Sequence variants of a minibinder against a bacterial Appr-1-p processing protein

The target was a bacterial Appr-1-p processing protein, represented by the sequence: MKKINYLKGDATNPPTKGNKIITHICNDIGGWGKGFVVAISKKWKQPEKEYREWFKSNENFKLGEIQIVQVETDIWVCNMIAQHKIMTSSNGVPPIRYDALEECLEKLTHKALKLNAEVHMPRIGCGLAGGKWEEIEPIIEKTLLRYDVSVYVYDFE

The starting minibinder had the sequence: SEEERRGDEFFAVLLRMFHADPGDPGRVGARLLDPVEDSGFSKKVKRQVRRQVFALIDERRAASAIAARRPPQ

Computed backbone of the complex, before any changes:
């Protein structure tokens, strides 16, 4: 089984060749304004545009669903709906939804195999979504990595 | 449920198609997932069938790994 390739840098500027899918977690309320999505929108406008249109249409806009947007000949951005809202609830429940993330990564595995693509991501779910990497890493392992999809995880410098 | 039973029948077809195609199990499996996602099944049944196809990929890869480790006769 492959292991995650941990890099320092910007996931929106992957150094590898070949087909690449850049993936990140989206909320289920149509918000696109903080965190990694800002870097995406500075480089490509289409992922934010299609995410907002998806929210407005409300066609399968729910936890566990993905949207793949081609931004260059060999680069796609995958919007994964895997967090509920944007803030930890008054009961201490963070936005992250691990089962939804697993379903998103199952669907992403299908697309990555079809495109013969590598997957590139920040430390998804660990910021405002309130997730713990020790919970997220095994989900990546049992989906993408298990099925021989190469994964690159980027830490900010 | 009736939909779950229909999903099982759908998977049985996919299983026969998978066994008929000797190609790379990841690529074969990915082709078979397209009709699953394009089907009219519920989200739950689609996920069940998707996981079953992934299990076929696992099984062929594991069998290939075991055969490659056998000593020559």
């Amino acid at each position: 089984m492959k292991k995650i390739n941990y890099l320092k840098g910007d996931a929106t500027n992957p150094p590898t060749k070949g087909n690449k899918i850049i993936t990140h977690i989206c909320n289920d309320i149509g918000g696109w304004g903080k965190g990694f999505v800002v870097a995406i929108s500075k480089k490509w406008k289409q992922p934010e545009k299609e995410y907002r249109e998806w929210f407005k249409s409300n066609e399968n806009f729910k936890l566990g669903e993905i949207q793949i947007v081609q931004v260059e000949t060999d680069i796609w951005v995958c919007n994964m709906i895997a967090q509920h809202k944007i803030m930890t609830s008054s009961n201490g429940v963070p936005p992250i939804r691990y089962d939804a993330l697993e379903e998103c990564l199952e669907k992403l595995t299908h697309k990555a195999l079809k495109l013969n693509a590598e997957v590139h991501m920040p430390r998804i779910g660990c910021g405002l979504a309130g997730g713990k990497w020790e919970e997220i890493e095994p989900i990546i392992e049992k989906t993408l990595l298990r099925y021989d999809v190469s994964v690159y995880v980027y830490d900010f410098e | 449920s009736e939909e779950e039973r229909r999903g099982d029948e759908f998977f049985a077809v996919l299983l026969r198609m998978f066994h008929a195609d000797p190609g790379d199990p990841g690529r074969v499996g990915a082709r078979l997932l397209d009709p699953v996602e394009d089907s009219g099944f519920s989200k739950k049944v689609k996920r069940q069938v998707r996981r079953q196809v992934f299990a076929l990929i696992d099984e062929r890869r594991a069998a290939s790994a075991i055969a490659a480790r056998r000593p020559p006769q």

All structures and all effects on binding were predicted computationally, and none was measured in the laboratory.

(1) The first candidate carried L33Q in helix 2, where binder Leu33 lay against target His110. This change yielded a far looser predicted binder than the starting design, which remained the reference. No reliable bound arrangement emerged, so the contacts of Gln33 could not be assigned. A polar amide was probably a poor substitute for leucine's nonpolar surface against the histidine ring.

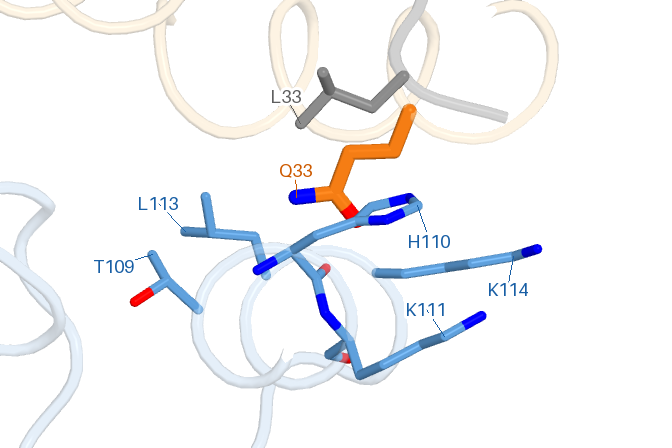
L33Q laid onto the earlier design's pose, with the old side chain in gray, the new one in orange, and target residues including His110, Leu113 and Lys114 in blue. The close-ups each come from a single predicted structure, whose polar contacts are dashed; the description keeps to bonds found in a majority of the models.

(2) R47K altered binder Arg47 in helix 3, which formed salt bridges with target Asp99 and Glu106 and rested against Glu103. With this change, predicted binding stayed about the same, and the reference was kept. Lys47 only grazed Glu103, suggesting that those particular bridges were dispensable, at least while a long, positive side chain remained near this acidic patch.

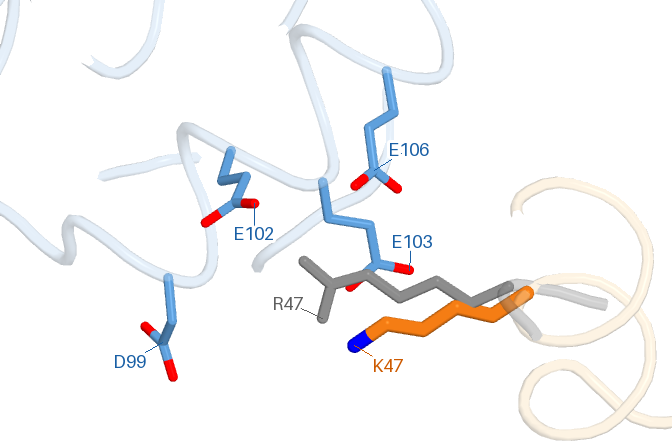
R47K beside target Asp99, Glu102, Glu103 and Glu106.

(3) R27Q replaced binder Arg27 in helix 2, which had only glancing contact with target Leu113 and Asn116. Examined in silico, the candidate appeared to be a better binder, and it became the reference. Gln27 hydrogen-bonded to the backbone of Leu113, so the shorter, neutral side chain may have been better placed to meet the target's main chain.

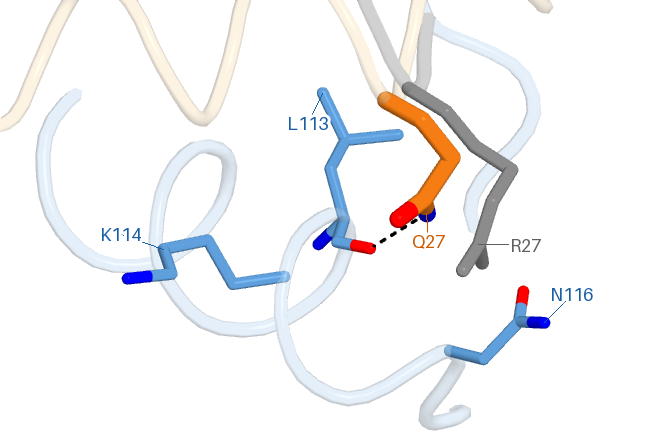
R27Q with target Leu113, Lys114 and Asn116.

(4) D34H affected binder Asp34 in helix 2, which hydrogen-bonded to target His110 and lay against Lys114 in a salt bridge. Applied to the reference, it produced a much weaker predicted binder and was discarded. The candidate could not be placed on the target with confidence. Histidine is bulkier and lacks a negative charge, so it probably could not replace the carboxylate beside the lysine.

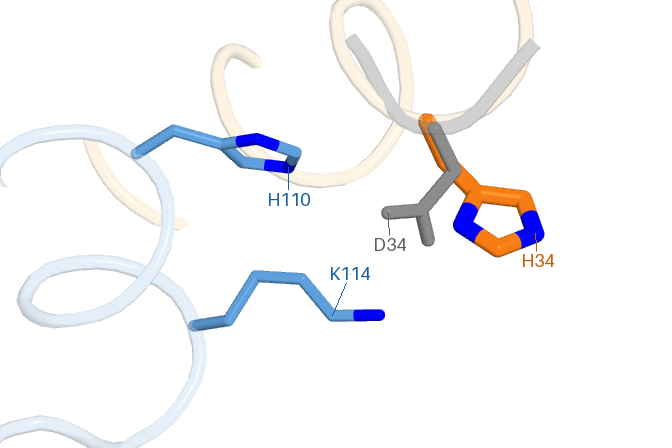
D34H laid onto the earlier design's pose, with target His110 and Lys114.

(5) R51V exchanged binder Arg51 in helix 3, which paired with target Glu102 and Glu106 and also packed against the latter. The result was a large loss of predicted binding, and arginine was retained. No dependable complex was obtained. A short, uncharged valine cannot form salt bridges, and its branching may also have destabilized the helix.

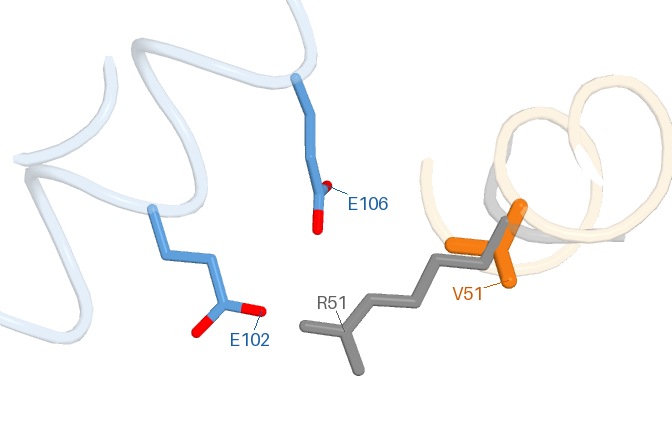
R51V near target Glu102 and Glu106.

(6) K43S shortened binder Lys43 in helix 3, which made a hydrogen bond to the backbone of target Leu63 and a salt bridge with Glu103. In the modelling this looked like an improvement, and it joined R27Q in the reference. Ser43 hydrogen-bonded to target Lys62 instead. A small, neutral hydroxyl plausibly suited the vicinity of that loop lysine better than another positive charge did.

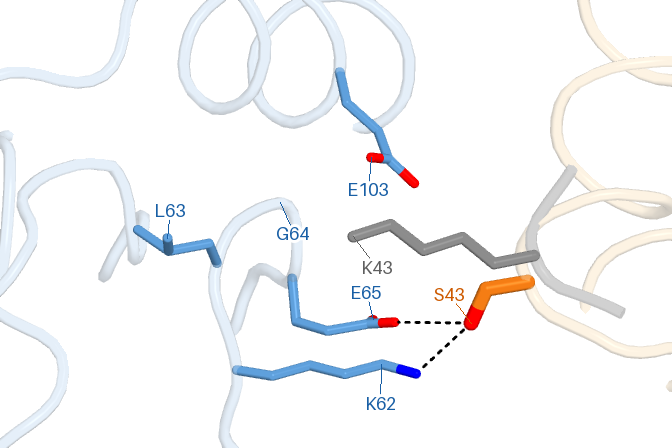
K43S with target Lys62, Leu63, Glu65 and Glu103.

(7) R47G removed the side chain of binder Arg47, which bridged to target Asp99 and Glu106 and leaned on Glu103. The change gave a looser predicted binder and was not carried forward. Gly47 had no persistent target contact, and binder Arg51 lost its salt bridge with target Glu102. Since lysine had been tolerated, the likely causes were the missing positive charge, glycine's tendency to loosen a helix, or both.

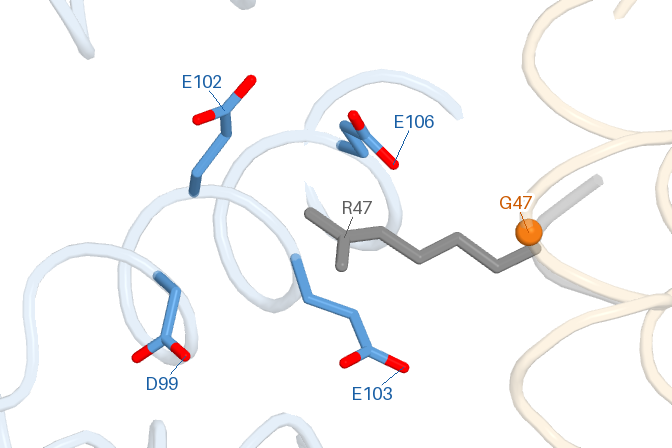
R47G beside target Asp99, Glu102, Glu103 and Glu106.

(8) L33Y put an aromatic ring where binder Leu33 met target His110. When the binder took on this change, predicted binding fell sharply, and the reference stood. Tyr33 still lay against His110, but binder Ser43 lost its hydrogen bond to target Lys62, while binder Arg47 traded its Asp99 bridge and its packing on Glu103 for a Glu103 bridge. The larger ring may have shifted the whole binder. Together with L33Q, this suggested that both size and nonpolar character mattered here.

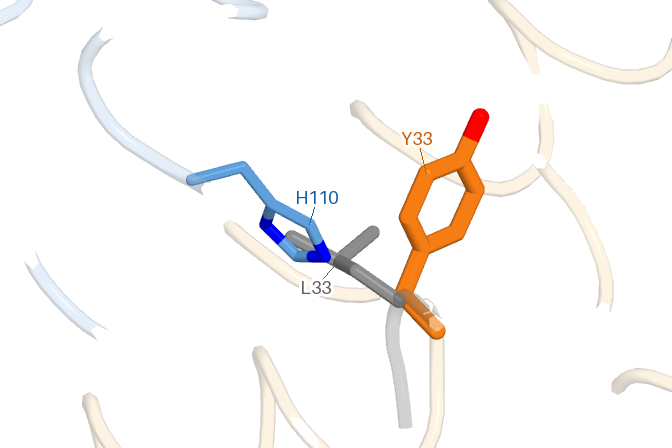
L33Y with target His110.

(9) I57V trimmed binder Ile57 in helix 3, which packed against target Tyr147. Assessed computationally, the candidate appeared markedly poorer and was set aside. Val57 scarcely reached the tyrosine. Although chemically conservative, the change evidently removed the length needed for close hydrophobic contact with the ring.

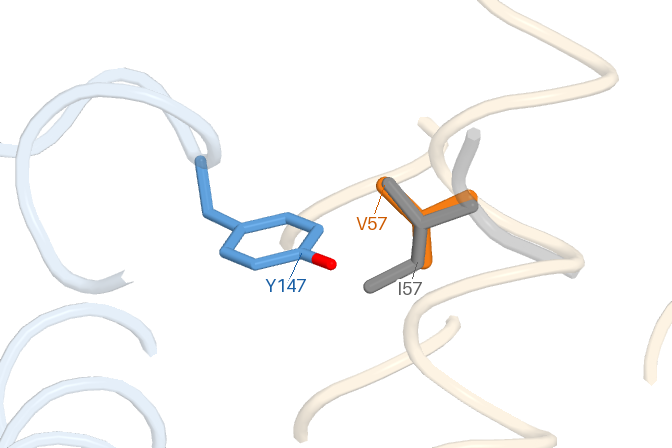
I57V with target Tyr147.

(10) S64Q lengthened binder Ser64, a helix 3 residue with no lasting target contact. It yielded a binder predicted to be roughly equivalent to the reference and was not adopted. Gln64 likewise failed to engage the target, which probably explained the tolerance.

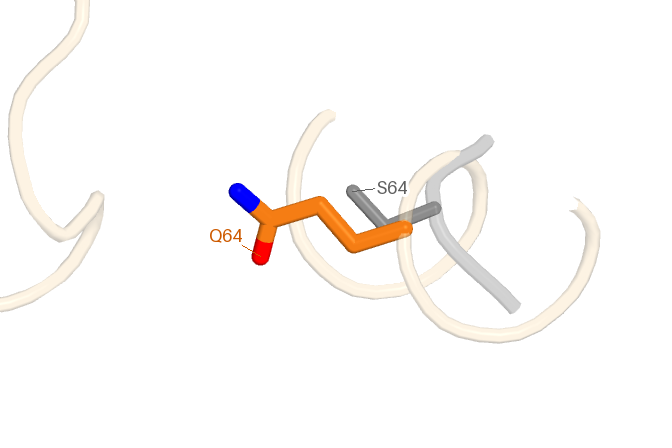
S64Q, with no target residue near enough to be drawn.

(11) R50H replaced binder Arg50 in helix 3, which packed against target Glu106 and Lys107, forming a salt bridge with the former while close to the latter's positive charge. The result was a loss of predicted binding, so arginine stayed. His50 hydrogen-bonded to the Glu106 backbone and rested against Glu106 and His110. Binder Glu37 and Arg47 gained salt bridges with target Lys111 and Glu103, respectively. These additions apparently did not compensate for the lost charge pairing with Glu106.

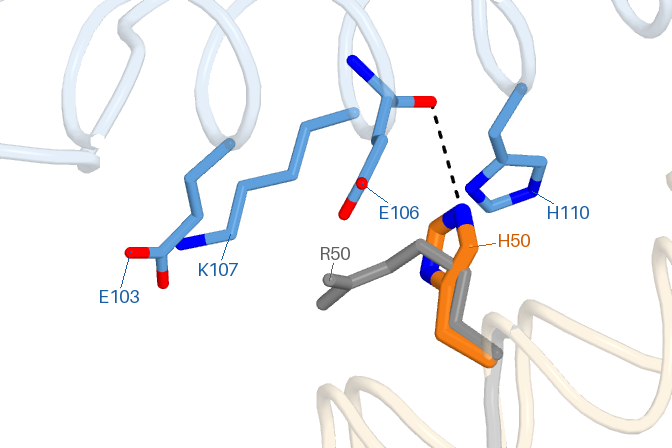
R50H among target Glu103, Glu106, Lys107 and His110.

(12) G26L added a side chain at binder Gly26 in helix 2, which only brushed target Leu113. In silico the candidate looked like a far better binder, and it became the reference. Leu26 packed against target Tyr147 and Asp148. Elsewhere, binder Arg47 and Arg50 gained salt bridges with target Glu103, as did binder Arg61 with Asp148. Arg47 gave up its bridges to Asp99 and Glu106, and Arg50 its packing on Glu106. Leucine probably filled vacant space beside the tyrosine and may have steadied the helix, although the rearranged charge pairs could also have contributed.

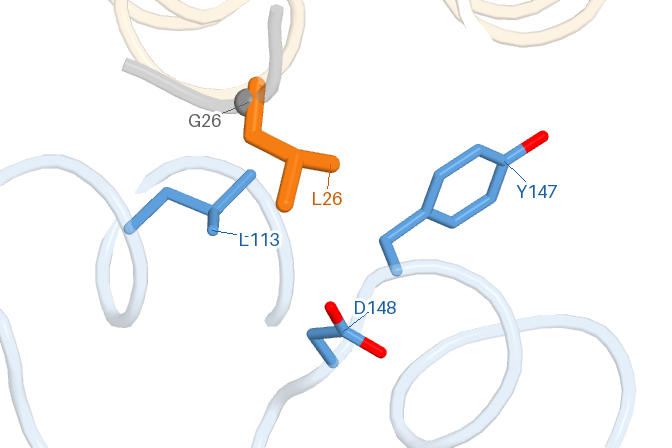
G26L with target Leu113, Tyr147 and Asp148.

(13) F54D introduced a carboxylate at binder Phe54 in helix 3, whose ring sat against target Thr109 and Tyr147. This produced a much looser predicted binder and was rejected. Asp54 hydrogen-bonded to target His110 and still touched Tyr147, with which it made a backbone hydrogen bond. Binder Ala30 and Asp34 lost their hydrogen bonds to His110, Ala30 and binder Arg50 now packed against that histidine, and binder Leu26 exchanged contact with target Asp148 for Leu113. The likely costs were burying a charge in place of an aromatic ring and disturbing the bonding around His110.

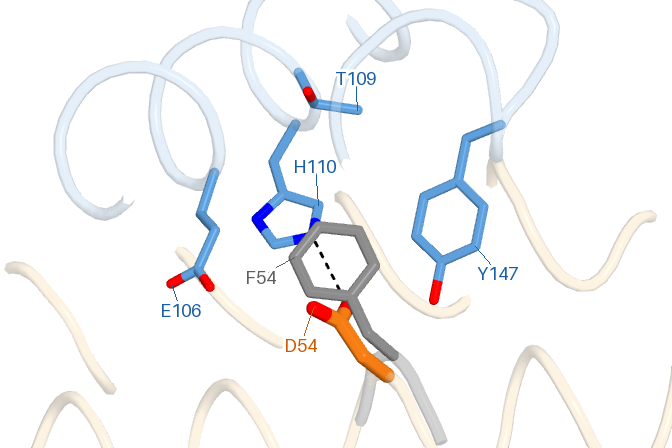
F54D among target Glu106, Thr109, His110 and Tyr147.

(14) L15A truncated binder Leu15 in helix 1, which made no sustained contact with the target. Predicted binding was essentially unchanged, and the reference was kept. Ala15 also lay outside the interface, and the fold presumably tolerated the smaller residue.

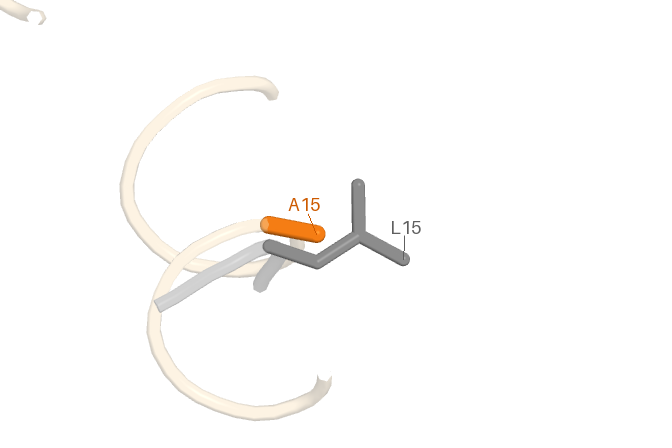
L15A, with no target residue close enough to appear.

(15) R69G removed the side chain of binder Arg69, late in helix 3 and without a stable partner on the target. Checked computationally, the change appeared neutral and was not retained. Gly69 had no partner either, suggesting that this arginine, unlike those facing the acidic patch, contributed little.

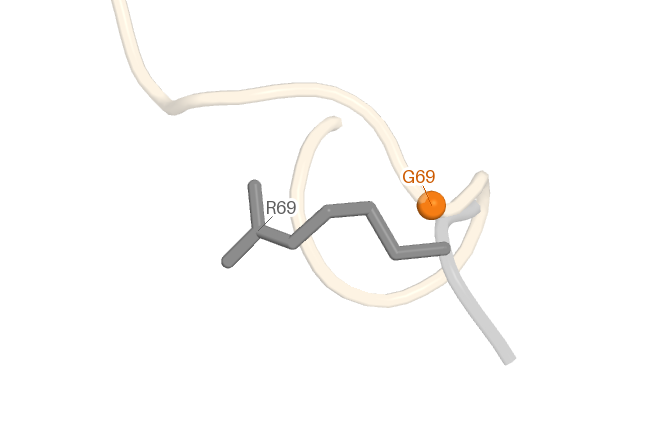
R69G, with no target residue within drawing range.

(16) L26Q placed an amide where binder Leu26 lay against target Tyr147 and Asp148. It yielded a weaker predicted binder than the reference, and leucine was kept. Gln26 packed against target Leu113 and Tyr147 and hydrogen-bonded to the Tyr147 backbone. That bond probably did not repay the cost of removing water from a polar group at a site suited to nonpolar bulk.

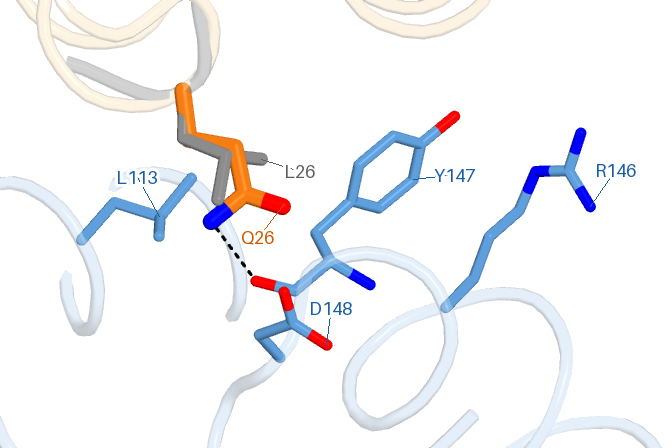
L26Q with target Leu113, Arg146, Tyr147 and Asp148.

The best design overall carried G26L/R27Q/K43S. Its interface was modelled with confidence, and it was predicted to bind far better than the starting design.

Its sequence was: SEEERRGDEFFAVLLRMFHADPGDPLQVGARLLDPVEDSGFSSKVKRQVRRQVFALIDERRAASAIAARRPPQ

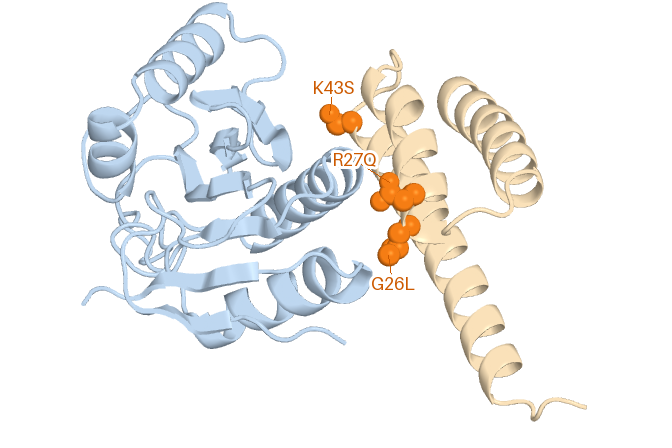
The final complex, with the target in pale blue, the binder in pale orange, and side chains that differ from the start as orange spheres.

The predictions favored a binder that engaged this target through helices 2 and 3. Around target Tyr147, they preferred substantial hydrophobic side chains at binder Leu26, Phe54 and Ile57. Nearby, binder Asp58 and Arg61 paired with target Arg146 and Asp148, though neither was varied. Along target His110, Leu113 and Lys114, the preferred binder residues were a hydrogen-bonding glutamine at 27, leucine at 33 and a negatively charged aspartate at 34, alongside the untested Ala30. Opposite target Glu103 and Glu106, the predictions favored arginines at binder positions 50 and 51 and a long, positive residue at 47, whereas a small hydroxyl at 43 suited target Lys62.

The changes to avoid, on the same computed evidence, were polar substitutions at binder positions 26, 33 and 54, a bulky ring at 33, a shorter side chain at 57, and loss of charge at 34, 47, 50 or 51. Those tried away from the interface, at 15, 64 and 69, made little predicted difference.